# Substitutions in a minibinder against a nuclear transport factor 2 family protein

The target is a nuclear transport factor 2 family protein from Actinomycetes.

Target sequence: MAFTLERLHDEDAITRLIFAYCTGIDSGNFDDTARLFTQGTWFLNPETPCSGFEAVSTFLHENVILYGDVPATRHTVSNIRIDISDDRSRAQVRSYVIVFQSVPGAAPHIMFQGAYDDTFARTNGQWHFHERRIETDGTADMSLHLKSVQAVGS

Starting binder sequence: SRARARRLIRFLEQQLRALPPGSPAYRVILEKLRQAERAYRTGDDELLDNASRVESPDGKVFDLEDPGI

This is the structural model for those sequences.
């Protein structure tokens, strides 16, 4: 089945949102990432939603460790599968995520392996996050990335 | 809940594998793991909340959840 121009535009818009999440965090511009959830919910875990800009911004600023101005991470997303509803109002997206970290003076290592389970909505012709859920395959030492884990050793 | 406890147990086990045995952080994570395992067996959600809680020296309270950030 041939893709339509509308389908290509939708998939491009959704993919840019997925990448904006990554670049916002990795550049230390946490409010850029939080802005993606102005009309959406980011789930820390199944029981803990962060709904809207303020909740996501507060969580990121309070929990993510900065080395200078950046977390020294690279969020990489691959194997993106986008399923758009017939009326183009909703999309379901599944992807793999691997987060690398290289704090100053250290070699890069894989900090996190998992998947995103995302839904998107289109409002007034504009795609935006509806929900992001994170599935964890495994983690390395998170104490260099999260203040919550770092605090254990205090 | 049981699902929440299982997720915390898995996360704590992963952190232990990344830590030097006998380090202060290793000992704290091991104690929290034992509390989370007890909470799983007994269904004690208050014990589970305690197992996940960490207080920093400046008084900030955090939860040890699977962060996925």
């Amino acid at each position: 089945m041939a893709f339509t121009l509308e389908r290509l535009h939708d998939e491009d818009a959704i993919t840019r949102l997925i990448f904006a999440y990554c670049t916002g965090i990795d550049s230390g511009n946490f409010d850029d990432t939080a802005r993606l959830f102005t009309q959406g919910t980011w789930f820390l875990n199944p029981e803990t939603p962060c709904s809207g800009f303020e909740a996501v911004s507060t969580f990121l600023h309070e929990n993510v460790i900065l080395y200078g101005d950046v977390p020294a991470t690279r969020h990489t997303v691959s194997n993106i599968r986008i399923d758009i509803s017939d009326d183009r109002s909703r999309a379901q997206v599944r992807s793999y995520v691997i987060v690398f970290q290289s704090v100053p003076g250290a070699a890069p290592h894989i900090m996190f392996q998992g998947a995103y389970d995302d839904t998107f909505a289109r409002t007034n012709g504009q795609w935006h996050f509806h929900e992001r859920r994170i599935e964890t395959d495994g983690t390395a030492d998170m104490s260099l990335h999260l203040k919550s884990v770092q605090a254990v050793g205090s | 809940s049981r699902a929440r406890a299982r997720r915390l147990i898995r996360f704590l086990e992963q952190q232990l594998r990344a830590l030097p045995p006998g380090s202060p952080a290793y000992r704290v994570i091991l104690e929290k793991l034992r509390q989370a395992e007890r909470a799983y067996r007994t269904g004690d959600d208050e014990l589970l909340d305690n197992a996940s809680r960490v207080e920093s020296p400046d008084g900030k309270v955090f939860d040890l959840e699977d962060p996925g950030i």

All structures and effects on binding here are computed, so treat them as plausible estimates rather than measurements.

## S1R and A18R

The binder's N-terminal Ser1 grazes target Glu47, while Ala18, in its first helix, rests against target Asp141. With S1R and A18R, predicted binding comes out much weaker than for the starting design, which remains the current lead. The candidate has no reliable bound pose, so contacts cannot tell us which arginine is responsible.

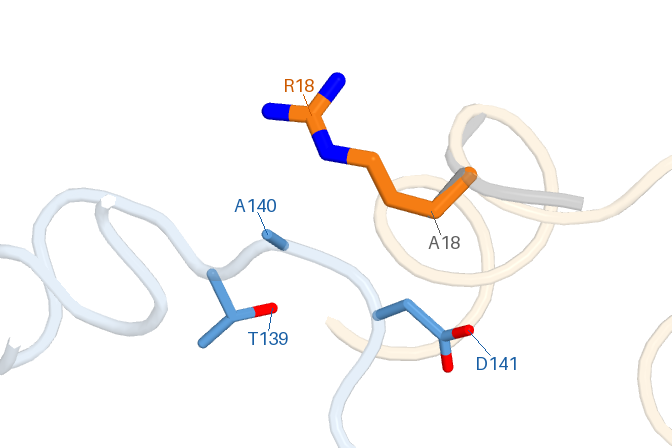
A18R overlaid on the earlier pose near target Thr139, Ala140 and Asp141, with the old side chain gray, the new one orange and target residues blue. Here and below, any dashes link polar atoms that lie close in one sampled model; the text follows the consensus of the predictions, so the two can differ.

## F11L

Phe11, in the binder's first helix, lies against target Thr139, Met142 and Val149. On evaluation, the F11L candidate is predicted to bind far more weakly than the current lead. No convincing complex emerges. Leucine is still hydrophobic, but may be too small to cover this patch.

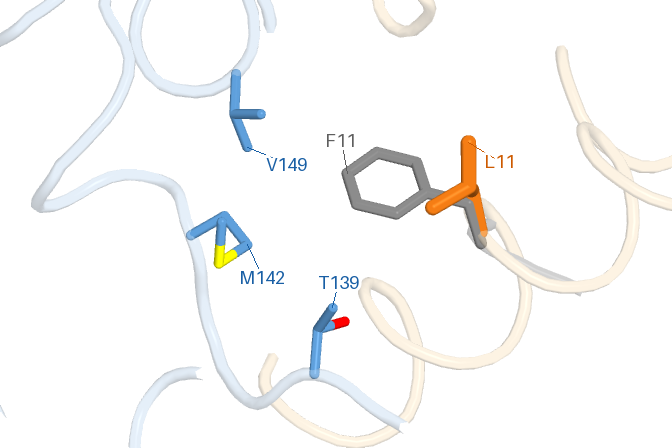
F11L overlaid on the earlier pose beside target Thr139, Met142 and Val149.

## A25R

Ala25, in the binder's second helix, only brushes target Val152 and Gly153. A25R is predicted to make a tighter binder, and this candidate becomes the current lead. Arg25 reaches target Ser143 and hydrogen-bonds to the backbone of target Gln150, while binder Val28 gains contact with target Gly153. Arginine probably helps by carrying hydrogen-bond donors across a gap that alanine cannot span.

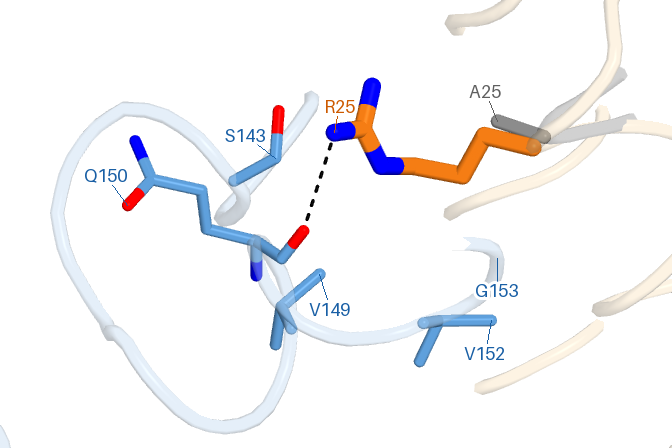
A25R with target Ser143, Val149, Gln150, Val152 and Gly153.

## Q15E

Gln15, in the binder's first helix, hydrogen-bonds to target Thr139 and the backbone of Ala140 and Met142, and also leans on that methionine. The computed verdict on Q15E is strongly detrimental, so glutamine stays. The candidate cannot be placed with confidence. Glutamate has nearly the same shape, which suggests that the cost lies in trading a hydrogen-bond donor for a negative charge.

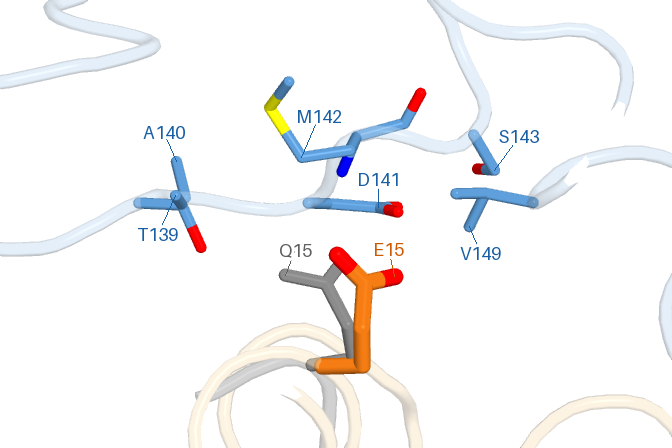
Q15E overlaid on the earlier pose near target Thr139, Ala140 and Met142.

## S1T and L64Y

Binder Ser1 lightly touches target Glu47, and Leu64, in the binder's C-terminal loop, sits against target Val149 and Val152. For S1T with L64Y, the prediction is greatly weakened binding relative to the current lead. No dependable pose results. Tyrosine may crowd the valines, though its effect cannot be separated from that of S1T.

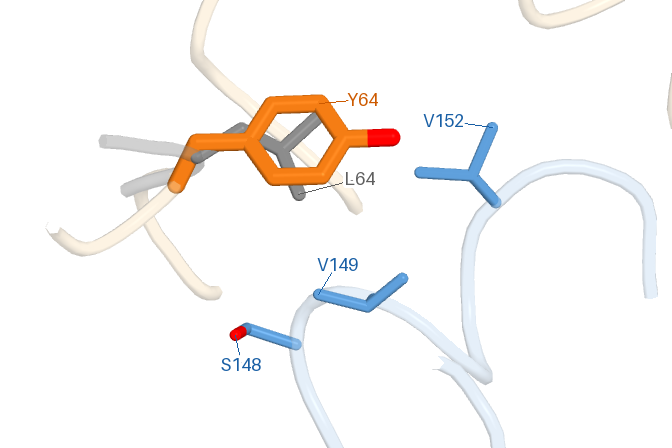
L64Y beside target Ser148, Val149 and Val152.

## V54Y

Val54, on the binder's first strand, meets target Ala151 and Val152. With V54Y, modelled binding comes out far weaker than for the current lead. The bound arrangement becomes uncertain, perhaps because these small nonpolar neighbors leave little room for an aromatic ring.

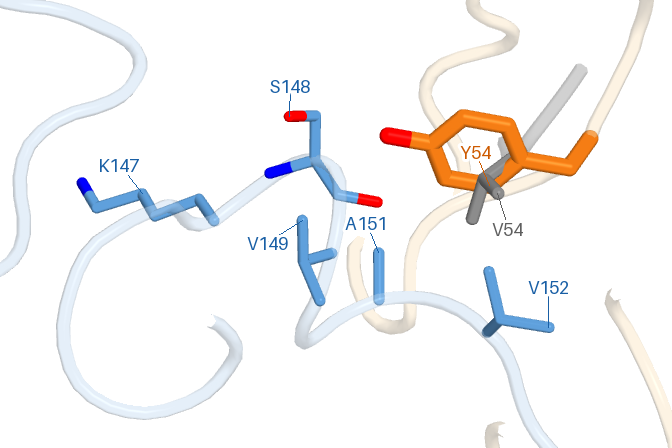
V54Y near target Ala151 and Val152.

## F11I

In the current lead, binder Phe11 covers target Met142 and Val149. Once evaluated, the F11I candidate is expected to bind much more weakly. Like the leucine variant, it lacks a trustworthy pose. Both results suggest that this site needs the size or flat face of the ring as well as its hydrophobicity.

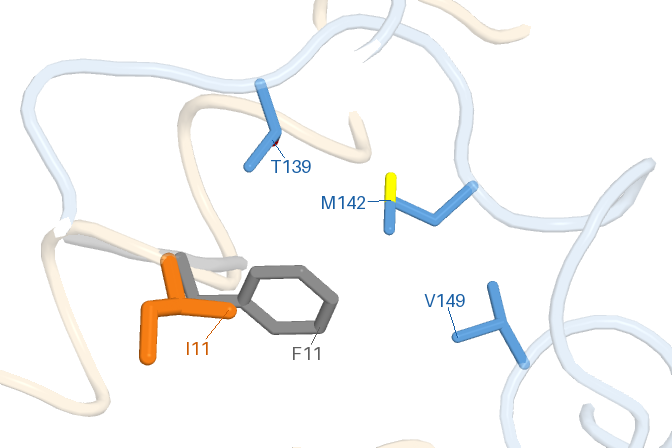
F11I overlaid on the earlier pose beside target Thr139, Met142 and Val149.

## P57S and D58S

In the loop between the binder's strands, Pro57 touches target Ser154, while Asp58 has no lasting target contact. Together, P57S and D58S are predicted to tighten binding, and both join A25R in the current lead. Neither serine engages the target consistently, but binder Lys60 now lies against target Glu62. Removing a rigid proline and a negative charge may let the loop settle differently, although neither substitution can be credited alone.

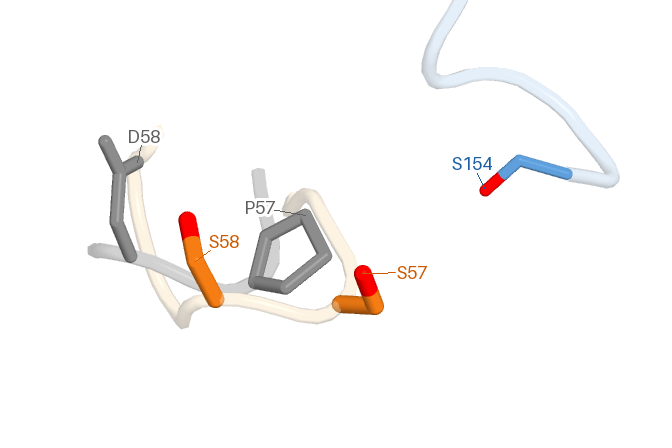
P57S and D58S with target Ser154.

## I69W

In the current lead, the C-terminal Ile69 only skims target Tyr21, Trp42, His75, Met111, Ile134 and His145. The predicted verdict on I69W is severely detrimental. There is no well-defined complex to inspect, but the many neighbors suggest a pocket that may be too confined for tryptophan.

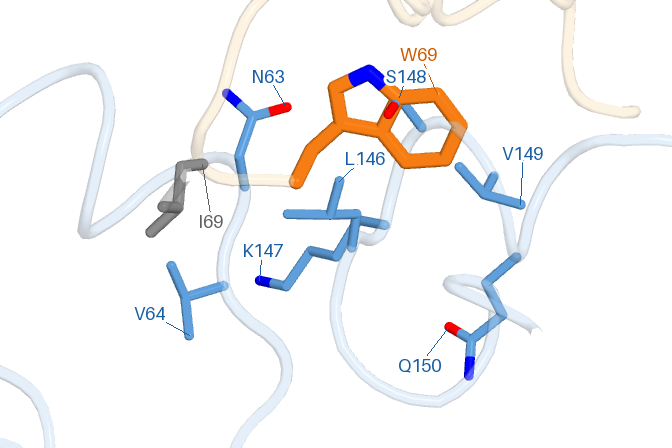
I69W overlaid on the earlier pose near target Asn63, Val64 and Leu146.

## Q15W and P24Y

Binder Gln15 hydrogen-bonds to target Thr139, Ala140 and Met142, while Pro24, in the binder's second helix, just reaches target Gly153. For Q15W with P24Y, the computed call is much weaker binding than for the current lead. The pose is unresolved. Losing the glutamine's hydrogen bonds is a plausible cause, as with Q15E, but P24Y may contribute.

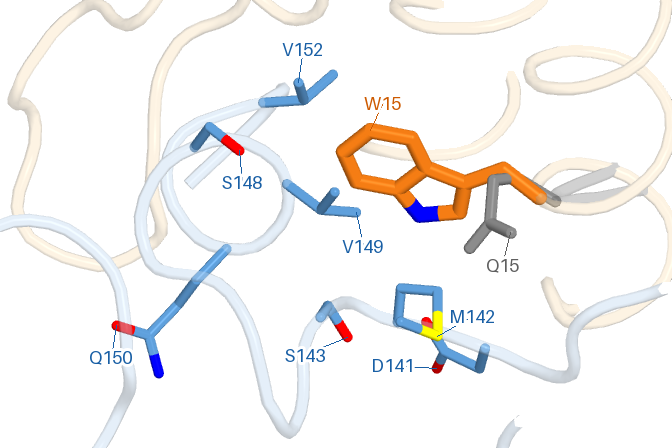
Q15W overlaid on the earlier pose near target Asp141, Met142, Ser143 and Val149.

## V28L and S56Y

Val28, in the binder's second helix, contacts target Val152 and Gly153, and Ser56, on its first strand, grazes target Ala151. V28L with S56Y is expected to make a far looser binder than the current lead. No clear binding mode appears. Both substitutions add bulk beside the same stretch of target, so either could crowd it.

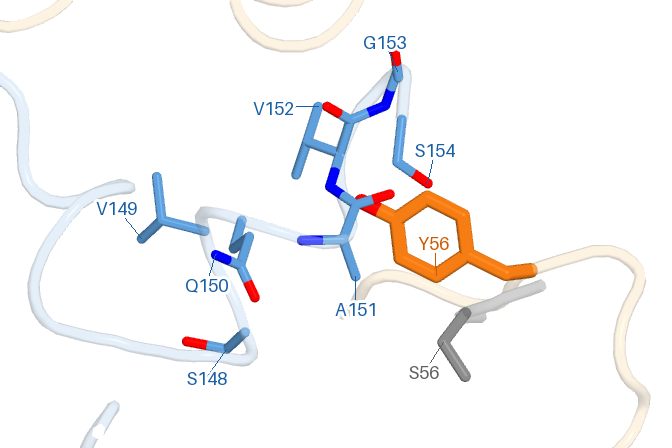
S56Y overlaid on the earlier pose along target Ser148 to Ser154.

## E65K and D66N

In the binder's C-terminal loop, Glu65 brushes target Asn45, and Asp66 brushes target Leu44 and Asn45. With E65K and D66N, predicted binding comes out much weaker than for the current lead. The candidate has no reliable placement, and such faint original contacts do not explain the loss. The loop's shift toward positive charge might matter.

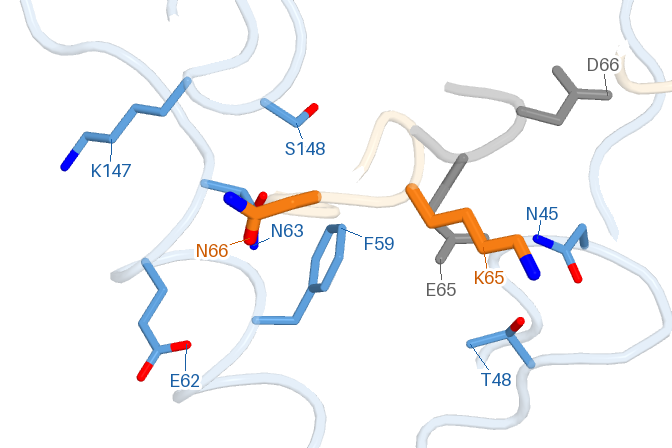
E65K and D66N overlaid on the earlier pose near target Asn45, Thr48 and Phe59.

## F62Q and L64Y

Phe62, on the binder's second strand, lies across target Asn63, Lys147, Ser148 and Ala151, and binder Leu64 meets target Ser148, Val149 and Val152. Evaluating F62Q with L64Y gives far weaker predicted binding than the current lead. No credible pose emerges. Hydrophobic packing along this target helix probably suffers, although neither substitution has been tried alone.

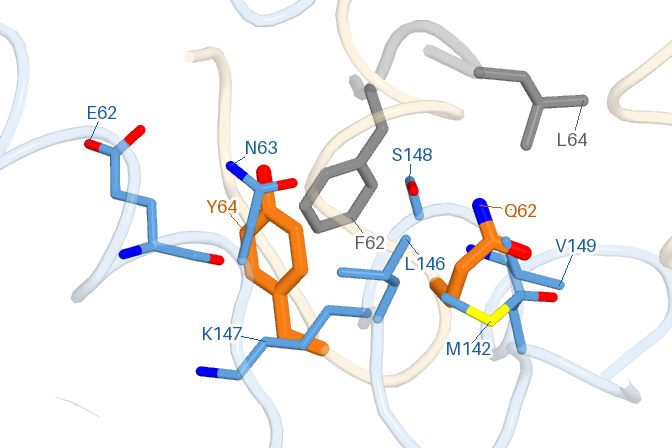
F62Q and L64Y overlaid on the earlier pose near target Asn63, Lys147, Ser148 and Val149.

## R25Y

Binder Arg25 now contacts target Ser143 and Val152 and hydrogen-bonds to the target backbone at Val149, Gln150 and Val152. R25Y is predicted to loosen binding greatly, so the current lead keeps arginine. The complex becomes ill-defined. Tyrosine's hydroxyl presumably cannot replace a guanidinium group that can donate to several backbone carbonyls at once.

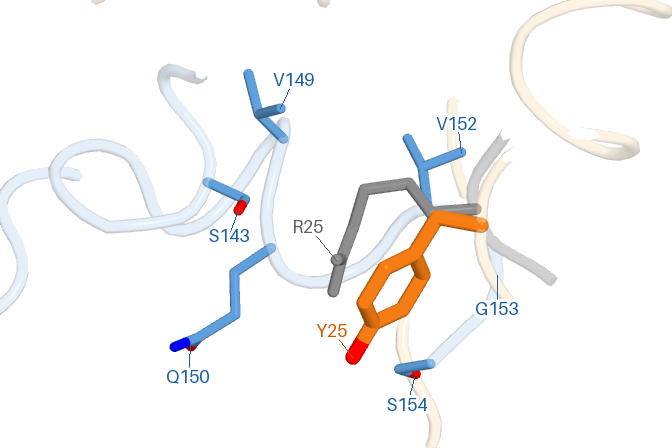
R25Y overlaid on the earlier pose near target Ser143, Val149, Gln150 and Val152.

## D66F

Asp66, in the binder's C-terminal loop, makes only glancing contact with target Leu44 and Asn45. The computed verdict on D66F is strongly beneficial, and this candidate becomes the current lead. Phe66 nestles against target Leu44, Asn45, Thr48 and Phe59, while binder Phe62 loses its contact with target Asn63. The ring probably buries a partly hydrophobic surface that suits a carboxylate poorly.

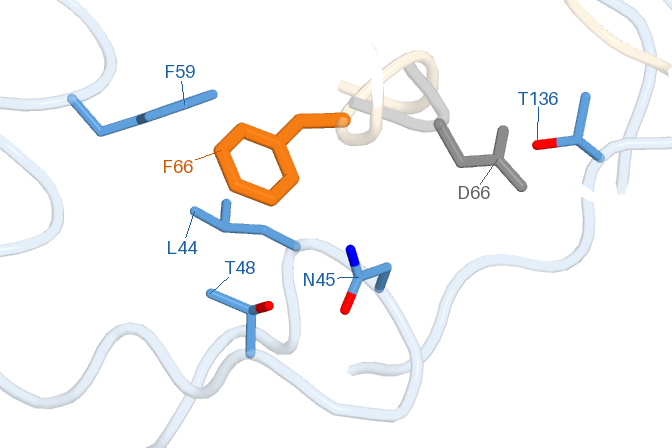
D66F with target Leu44, Asn45, Thr48, Phe59 and Thr136.

## S52A and F66D

Ser52, in the binder's third helix, has no persistent target contact, while binder Phe66 covers target Leu44, Asn45, Thr48 and Phe59. For S52A with F66D, the prediction is sharply weakened binding, and the current lead stands. The pose is no longer dependable. Reversing D66F is the likely cause, given that substitution's effect alone, though a contribution from S52A cannot be excluded.

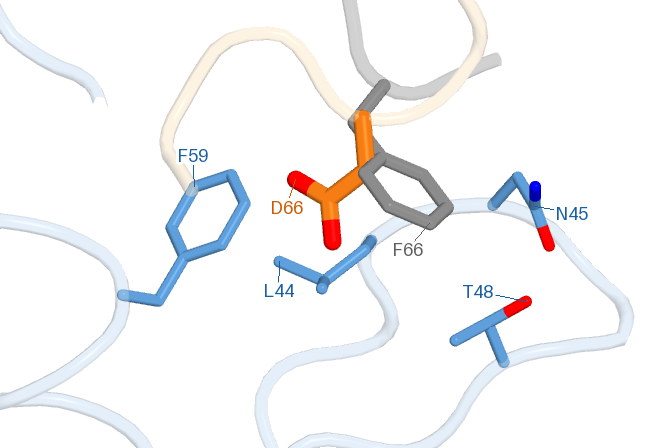
F66D overlaid on the earlier pose beside target Leu44, Asn45, Thr48 and Phe59.

## The design with A25R, P57S, D58S and D66F

The best design overall carries these four substitutions. It is predicted to bind far more strongly than the starting design, with a confidently modelled interface.

Final binder sequence: SRARARRLIRFLEQQLRALPPGSPRYRVILEKLRQAERAYRTGDDELLDNASRVESSSGKVFDLEFPGI

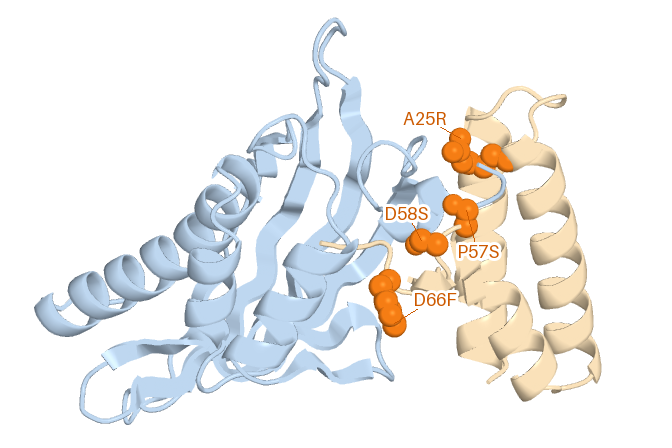
The final complex, with the target pale blue, the binder pale orange and the side chains that differ from the start as orange spheres.

## What this target wants from a binder

The predictions favor phenylalanine at two binder positions: 11, against target Met142 and Val149, and 66, against target Leu44 and Phe59. They also favor side chains that can donate hydrogen bonds to the target backbone: binder Gln15 at target Ala140 and Met142, and binder Arg25 at target Val149, Gln150 and Val152. Serines at binder positions 57 and 58 are favored as a pair, apparently through an indirect effect.

Binder Val28, Val54, Phe62 and Leu64 supply nonpolar packing along the target's C-terminal stretch, while binder Ile69 sits against target Trp42, Phe59 and Leu146. The predictions favor keeping these, although the evidence at 28, 62 and 64 comes only from paired substitutions. They disfavor leucine or isoleucine at binder position 11, glutamate at 15, tyrosine at 25 or 54, aspartate at 66 and tryptophan at 69. An added ring seems to pay only where there is uncovered hydrophobic surface and room to reach it.